A binder for this site had to cover a patch of aromatic and aliphatic side chains while also accommodating the polar groups among them, which give up their contact with water only at a cost. The target was the C-type lectin BML-2-like protein from Palaemonidae, and the binder was an 81-residue miniprotein. None of these binders was made or tested; all structures and binding effects are computed predictions.

Target sequence: MATRSLATALAAAIATATCLLVRPAEAIVCELPYEDIGGKCLFVDPLVSDTWYNMRLFCRTLGAGGELVKIDSANLLADIIAYIKRYHFDSANYWIGANDEDFEQKFKWQDGTAVPTGSPFWRYECDQSLSQRPLLDTTRNCAALDMDAHFLLSDFPCLGDDEVKFSPICEAI

Starting binder: MDDDFPFRGQLTLKKNGERIVVEVPDANPDLLLRIISLLRHALLSGDDDIRDLARRLAAAEGDLEEIEAVLDEYEEIVRNE

The predicted pose of the binder on its target:
């Protein structure tokens, strides 16, 4: 009679322990200075800021075939945002590896794959129109994580004046 | 090809109302990483001695010999901790 209650308690304890033991968040090994962020080898650097082009050169200088990051999942974006907030890197905007220079309003990652228009990754304007980025113009051709929009994606000029100089997030390729 | 030009620019440490600007001479990857390591340590810690080293990096104004001297001192400190 009491053996069923004990077996039920043991099964619950084993299931809880098994869940903790099989947690899938194993870190990958990355070459310095890259770290495992969201299953990719990334380097978030709030110490440097410049044009989109110069930040791409910064990433390539780091070695390991570095490029501006490709954010191809919601989980990756969430993990990047969590990293930025954990280390208090959230007083900067961050260039990412997408532009629309080949086709206006068709943002693509540097590997040529599309950044979907209308995806939930793009910020909305906070005005009554509720329009979504990217904007319909020819002057905002590069993508960044927008600190004023909770690090959702926004479009900005690739060659800006001092006000459009952002930090990089680099990905080891 | 043409986009293999090395990075040229500045690293800026902003903390507690102070702005420390370090020129990066010649985009040598090893030198860049050593400068970054010191500056991130100064950013993430409250260690005034490390922040003084960051100020000395800025005062070097891109002079490689002075930068390397500061980096050598920093790395000796870290090695002995």
């Amino acid at each position: 009679m009491a053996t069923r209650s004990l077996a039920t308690a043991l099964a619950a304890a084993i299931a809880t322990a098994t869940c903790l033991l099989v947690r899938p968040a194993e870190a990958i090994v990355c070459e310095l200075p890259y770290e495992d962020i969201g299953g990719k080898c990334l380097f978030v650097d709030p110490l440097v800021s410049d044009t989109w082009y110069n930040m791409r050169l910064f990433c390539r200088t780091l070695g390991a075939g570095g490029e501006l990051v490709k954010i191809d999942s919601a989980n990756l974006l969430a993990d990047i945002i969590a990293y930025i907030k954990r280390y208090h890197f959230d007083s900067a905007n961050y260039w990412i590896g997408a532009n629309d220079e080949d086709f206006e309003q068709k943002f693509k990652w540097q590997d040529g794959t599309a950044v979907p228009t209308g995806s939930p990754f793009w910020r909305y304007e906070c005005d009554q129109s509720l329009s979504q980025r990217p904007l319909l113009d020819t002057t905002r051709n590069c993508a960044a994580l927008d600190m004023d929009a909770h690090f959702l994606l926004s479009d900005f000029p690739c060659l800006g004046d001092d006000e459009v100089k952002f930090s990089p997030i680099c990905e080891a390729i | 090809m043409d986009d293999d030009f090395p990075f040229r620019g500045q690293l800026t440490l902003k903390k507690n109302g102070e702005r420390i600007v370090v020129e990066v001479p010649d985009a040598n990857p090893d030198l860049l990483l050593r400068i970054i390591s010191l500056l991130r340590h100064a950013l993430l810690s409250g260690d005034d001695d490390i922040r003084d080293l960051a100020r000395r990096l800025a005062a070097a104004e891109g002079d490689l010999e002075e930068i390397e001297a500061v980096l050598d001192e920093y790395e000796e400190i870290v090695r002995n901790e």

In the starting model, a binder loop placed Phe7 against the target helix running through Asn54, Phe58 and Thr61. The binder's first strand lay beside target Leu47 and Val48, with a backbone hydrogen bond from binder Thr12 to Leu47. Its first helix stretched from target Thr61 across Phe43 to Phe89. Each swap was made on the best design up to that point, called the working design here, and judged against it.

S37L, in the binder's first helix, was predicted to bind better. Serine had made no steady contact, whereas leucine just reached target Pro33, and binder Phe7 picked up target Leu57. A little more nonpolar surface beside the proline ring may have helped, although the direct contact was light. Leu37 was carried into the working design.

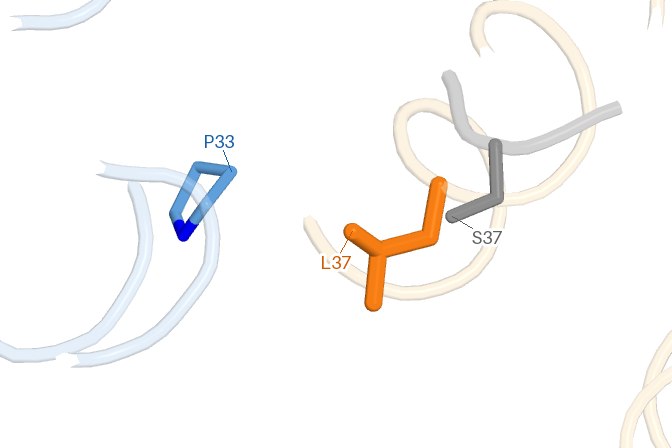
S37L beside target Pro33, with the old side chain in gray, the new one in orange and the target in blue. Throughout, dashed lines are the polar contacts of just the one model drawn; the description keeps to bonds found in a majority of the models.

With F5I, in the binder loop, predicted binding stayed about the same. Isoleucine rested against target Leu57 as phenylalanine had, suggesting that this contact did not need an aromatic ring. Elsewhere, binder Asp3 gained target Arg60, while binder Pro29 lost target Thr61. The working design kept Phe5.

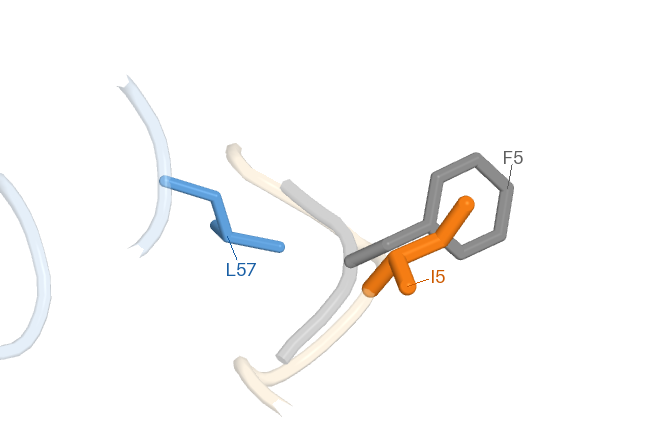
F5I shown with target Leu57.

The first-helix swap L33H was computed to be strongly unfavorable. Leucine had lain against target Pro33, but the histidine design could not be placed reliably on the target, so its contacts were unknown. A polar, flat imidazole was plausibly a poor substitute for an aliphatic group next to proline's hydrocarbon ring.

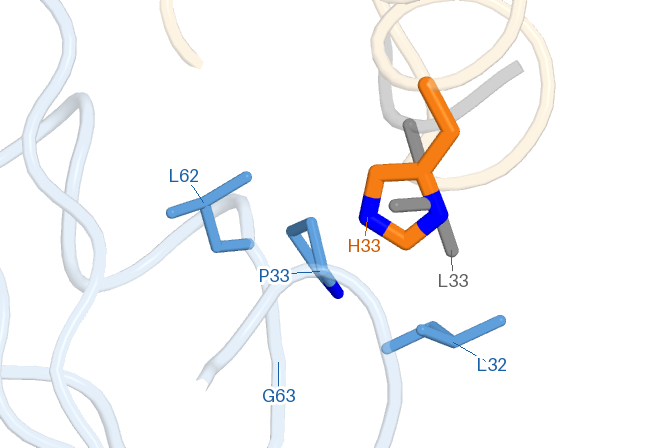
L33H shown with target Leu32, Pro33, Leu62 and Gly63.

One position earlier, L32I was predicted to bind far worse. Binder Leu32 had contacted target Phe58 and Thr61, and with isoleucine no trustworthy binding geometry emerged. The two residues are isomers, which points to shape as the likely cause: isoleucine branches next to the backbone, distributes its bulk differently and is less comfortable in a helix.

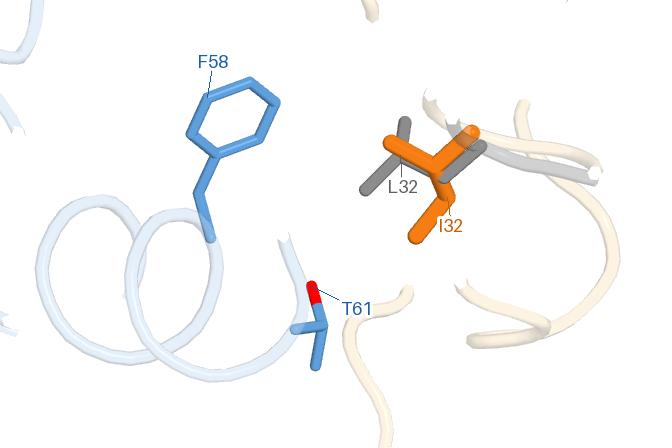
The binder's L32I swap with target Phe58 and Thr61.

Predicted binding was also much worse for P29Y, near the start of that helix. Tyrosine kept proline's contact with target Thr61 and added target Leu62. However, binder Phe7 lost target Asn54 and Leu57, and the backbone of binder Arg8 lost its hydrogen bond to Asn54. The large ring seemed to gain its contact at the expense of the binder loop.

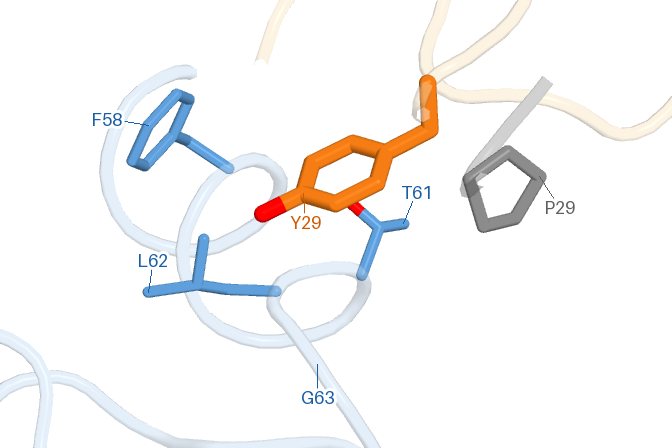
P29Y shown with target Phe58, Thr61, Leu62 and Gly63.

L37W, which enlarged the leucine introduced earlier, was computed to be highly unfavorable. Where leucine had only grazed target Pro33, tryptophan pressed against both Pro33 and the target's Leu32, while binder Phe7 lost target Leu57. Those changes did not explain so large a penalty, though the indole may have been too bulky to sit comfortably. Leu37 stayed.

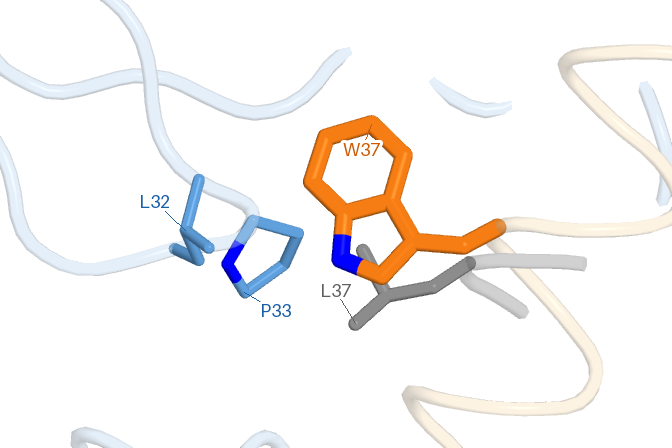
L37W beside the target's Leu32 and Pro33.

The design carrying D4E, in the binder loop, was predicted to bind far worse. Neither aspartate nor glutamate touched the target consistently. Even so, the hydrogen bond from binder Arg8 to target Asn54 disappeared, binder Leu11 lost target Leu47, and binder Leu32 lost target Thr61. With the charge unchanged, an indirect effect on loop conformation was possible, but no direct contact accounted for it.

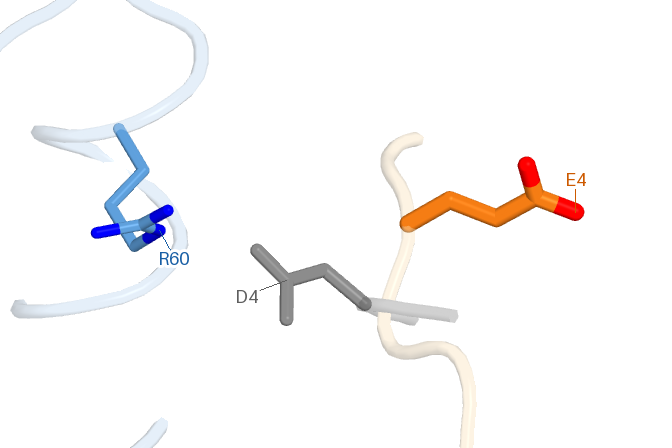
D4E shown with target Arg60.

In the binder's first strand, L13I was computed to be very unfavorable. Both side chains contacted target Leu47, and the losses appeared elsewhere: binder Phe7 left target Leu57, binder Leu32 left target Thr61, and binder Arg8 no longer bonded to target Asn54. Isoleucine generally suits strands, so its shape may instead have altered how the binder settled onto the target.

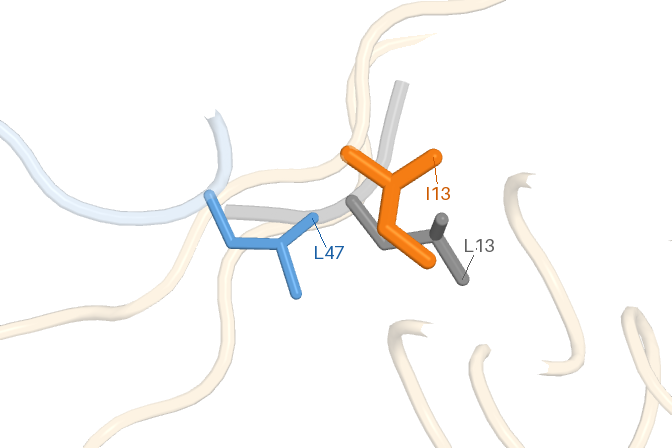
L13I beside target Leu47.

F7I, back in the loop, was predicted to bind much worse. In the working design, the phenylalanine ring had nestled among target Val48, Asn54, Met55, Leu57 and Phe58. The isoleucine design had no dependable placement, probably because a short, branched side chain could not fill the space that the ring had occupied.

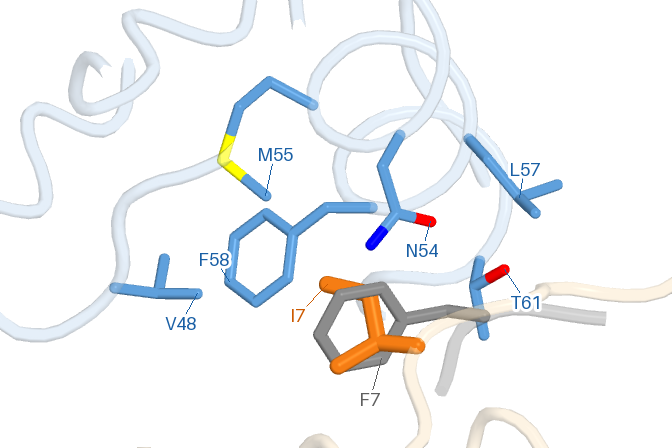
F7I, with the variant laid onto the earlier design's pose, among target Val48, Asn54, Met55, Leu57, Phe58 and Thr61.

Putting an aromatic ring into the first helix with L32F was computed to be strongly unfavorable. Leucine had fitted against target Phe58 and Thr61, whereas the phenylalanine design's position on the target was uncertain. Together with L32I, this suggested a space matched closely to leucine, which neither different branching nor extra bulk suited.

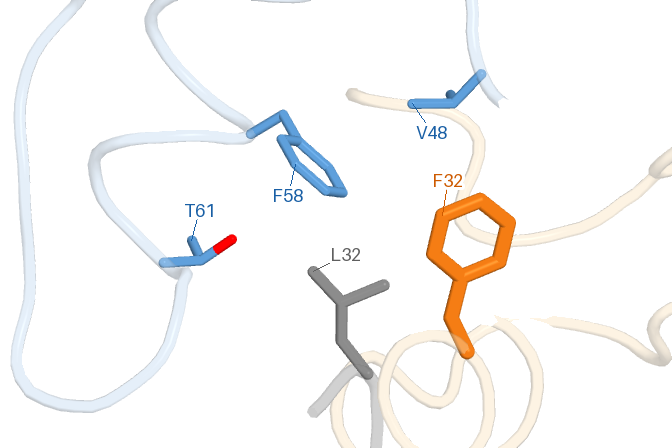
The binder's L32F swap with target Val48, Phe58 and Thr61.

The loop swap F7L was predicted to bind far worse. Removing the ring from its seat between target Val48 and the helix bearing Met55 and Phe58 again left no reliable model of the complex. Since leucine fared as badly as isoleucine, branching near the backbone was unlikely to be the whole explanation. Both lacked phenylalanine's size and flat aromatic face.

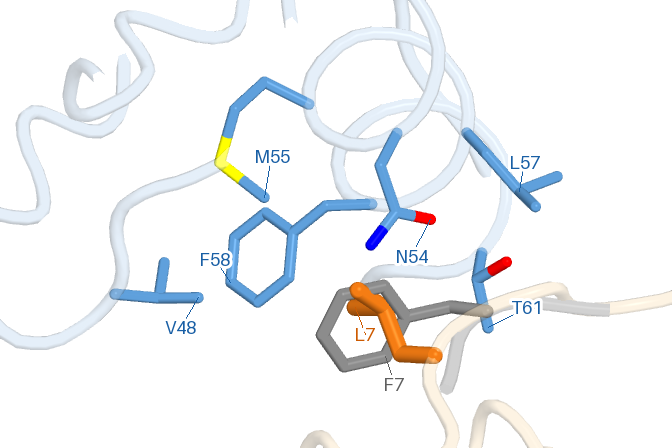
F7L, with the variant superimposed on the earlier design's pose, among target Val48, Asn54, Met55, Leu57, Phe58 and Thr61.

Q10D, in the first strand, was computed to be favorable. Glutamine and aspartate both only brushed target Leu47 and Val48, and binder Leu11 lost its contact with Leu47, so the contacts did not explain the gain. The shorter, charged side chain might have influenced the local backbone or the electrostatics. Asp10 joined Leu37 in the working design.

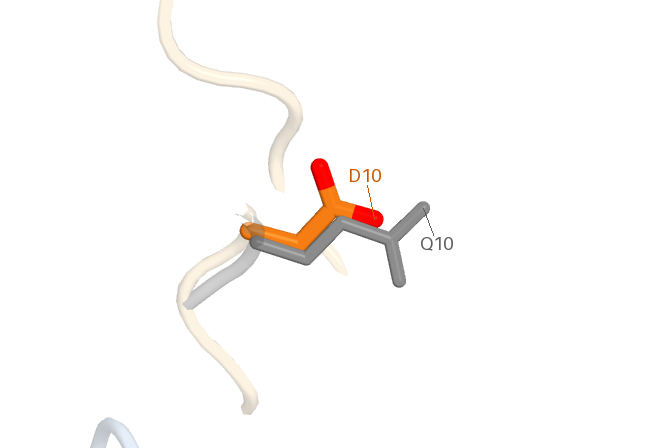
Q10D, with no target residue near enough to be drawn.

The design with R40H, in the first helix, was predicted to bind much worse. Arginine had formed a salt bridge with target Glu35, hydrogen-bonded to target Tyr83 and the backbone of target Val44, and lain against target Phe43 and Phe89. Histidine kept only the phenylalanine contacts, presumably because it was too short and mostly uncharged. Farther away, the backbone hydrogen bonds from binder Phe7 to target Thr61 and from binder Arg8 to target Asn54 vanished, as did binder Pro29's contact with Thr61.

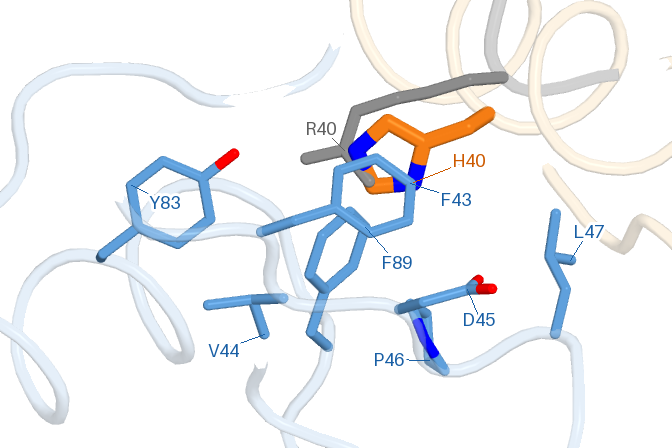
R40H shown with target Phe43, Val44, Asp45, Pro46, Leu47, Tyr83 and Phe89.

A turn farther along the helix, L44K was computed to be unfavorable. Lysine preserved leucine's contacts with target Tyr87 and Phe89, and it added a salt bridge to target Glu35 and a hydrogen bond to target Tyr83. Binder Phe5 also gained target Phe58, and binder Leu33 gained target Leu62, but binder Phe7 lost target Asn54, Met55 and Phe58. The new polar bonds, to partners that binder Arg40 already served, may not have repaid the loosening of Phe7 and the cost of partly burying a charge.

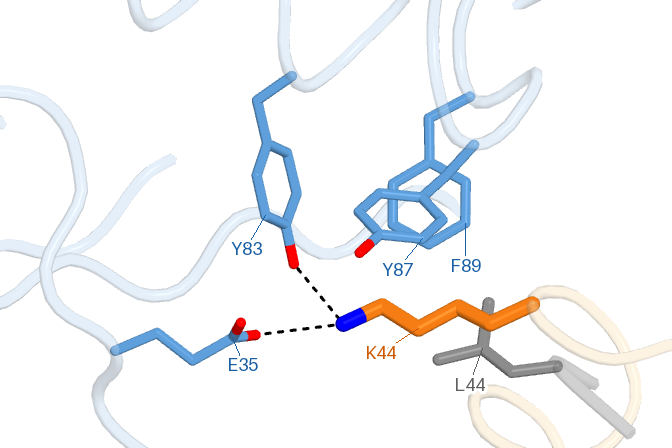
L44K shown with target Glu35, Tyr83, Tyr87 and Phe89.

P6I, in the binder loop, was predicted to bind worse. Proline had lightly touched target Leu57 and Thr61, while isoleucine made no lasting contact and the binder shifted on the target. Binder Phe7 gave up target Asn54, Met55 and Phe58, binder Phe5 moved onto Asn54 and Phe58, and binder Leu33 reached target Leu62. Proline's value probably lay in restricting the backbone so that Phe7 stayed seated.

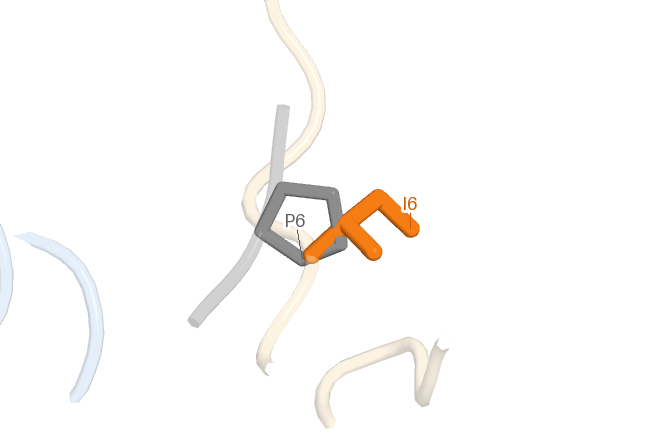
P6I, with the old binder laid onto the new pose and no target residue near enough to be drawn.

The helix swap P29M was computed to be highly unfavorable. Methionine extended proline's contact with target Thr61 to target Phe58 and Leu62, but the binder moved, and its Phe5 replaced its Phe7 against target Asn54, Met55 and Phe58. As with tyrosine here, a larger residue touched more of the target while the loop lost its usual contacts, suggesting that compact proline left the loop the room it needed.

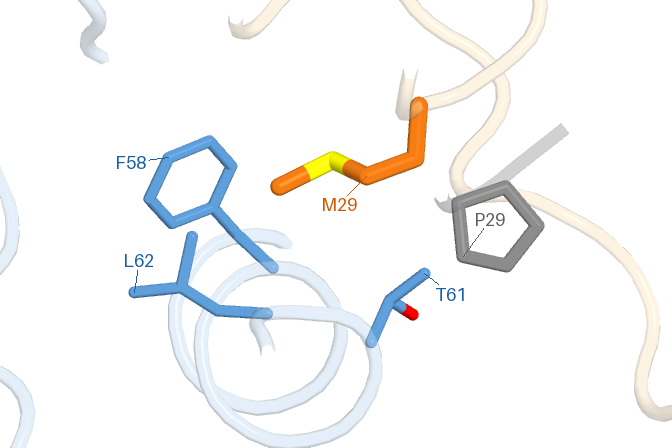
P29M shown with target Phe58, Thr61 and Leu62.

The best design overall carried S37L and Q10D. It was predicted to bind far better than the starting binder, and its interface was modelled with confidence.

Final binder: MDDDFPFRGDLTLKKNGERIVVEVPDANPDLLLRIILLLRHALLSGDDDIRDLARRLAAAEGDLEEIEAVLDEYEEIVRNE

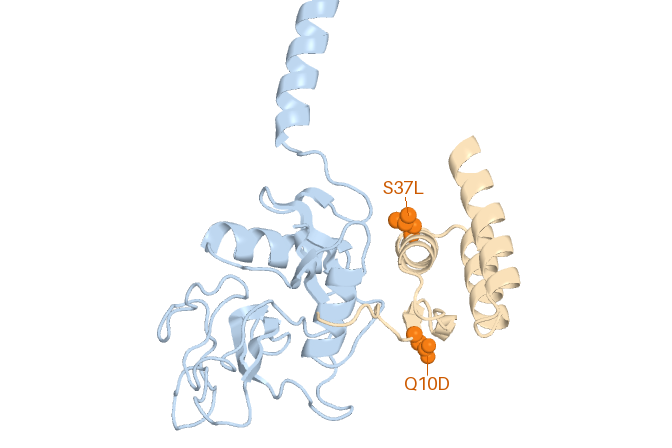
The final complex, with the target in pale blue, the binder in pale orange and the side chains changed by S37L and Q10D as orange spheres.

For this target, the predictions favored an aromatic anchor, binder Phe7, seated among target Val48, Asn54, Met55, Phe58 and Thr61, with loop backbone hydrogen bonds to Asn54 and Thr61. They also favored a long, positively charged binder Arg40 that could reach target Glu35, Tyr83 and the Val44 backbone while covering Phe43 and Phe89. Leucine was preferred at binder position 32 against target Phe58, at 13 against target Leu47, at 33 and 37 beside target Pro33, and at 44 against target Tyr87 and Phe89. Binder Thr12's backbone pairing and the nonpolar contacts of binder Leu11, Ile36 and Leu43 completed the modelled interface, though those positions were never varied.

Around that core, the predictions favored keeping the binder's Asp4, Pro6 and Pro29 and placing aspartate at position 10, while position 5 accepted either phenylalanine or isoleucine. They argued against aliphatic replacements for binder Phe7, histidine at 33 or 40, lysine at 44, extra bulk at 29, 32 or 37, and treating isoleucine as equivalent to leucine at 13 or 32. Added contacts did not improve predicted binding when the Phe7 loop lost its hold in exchange.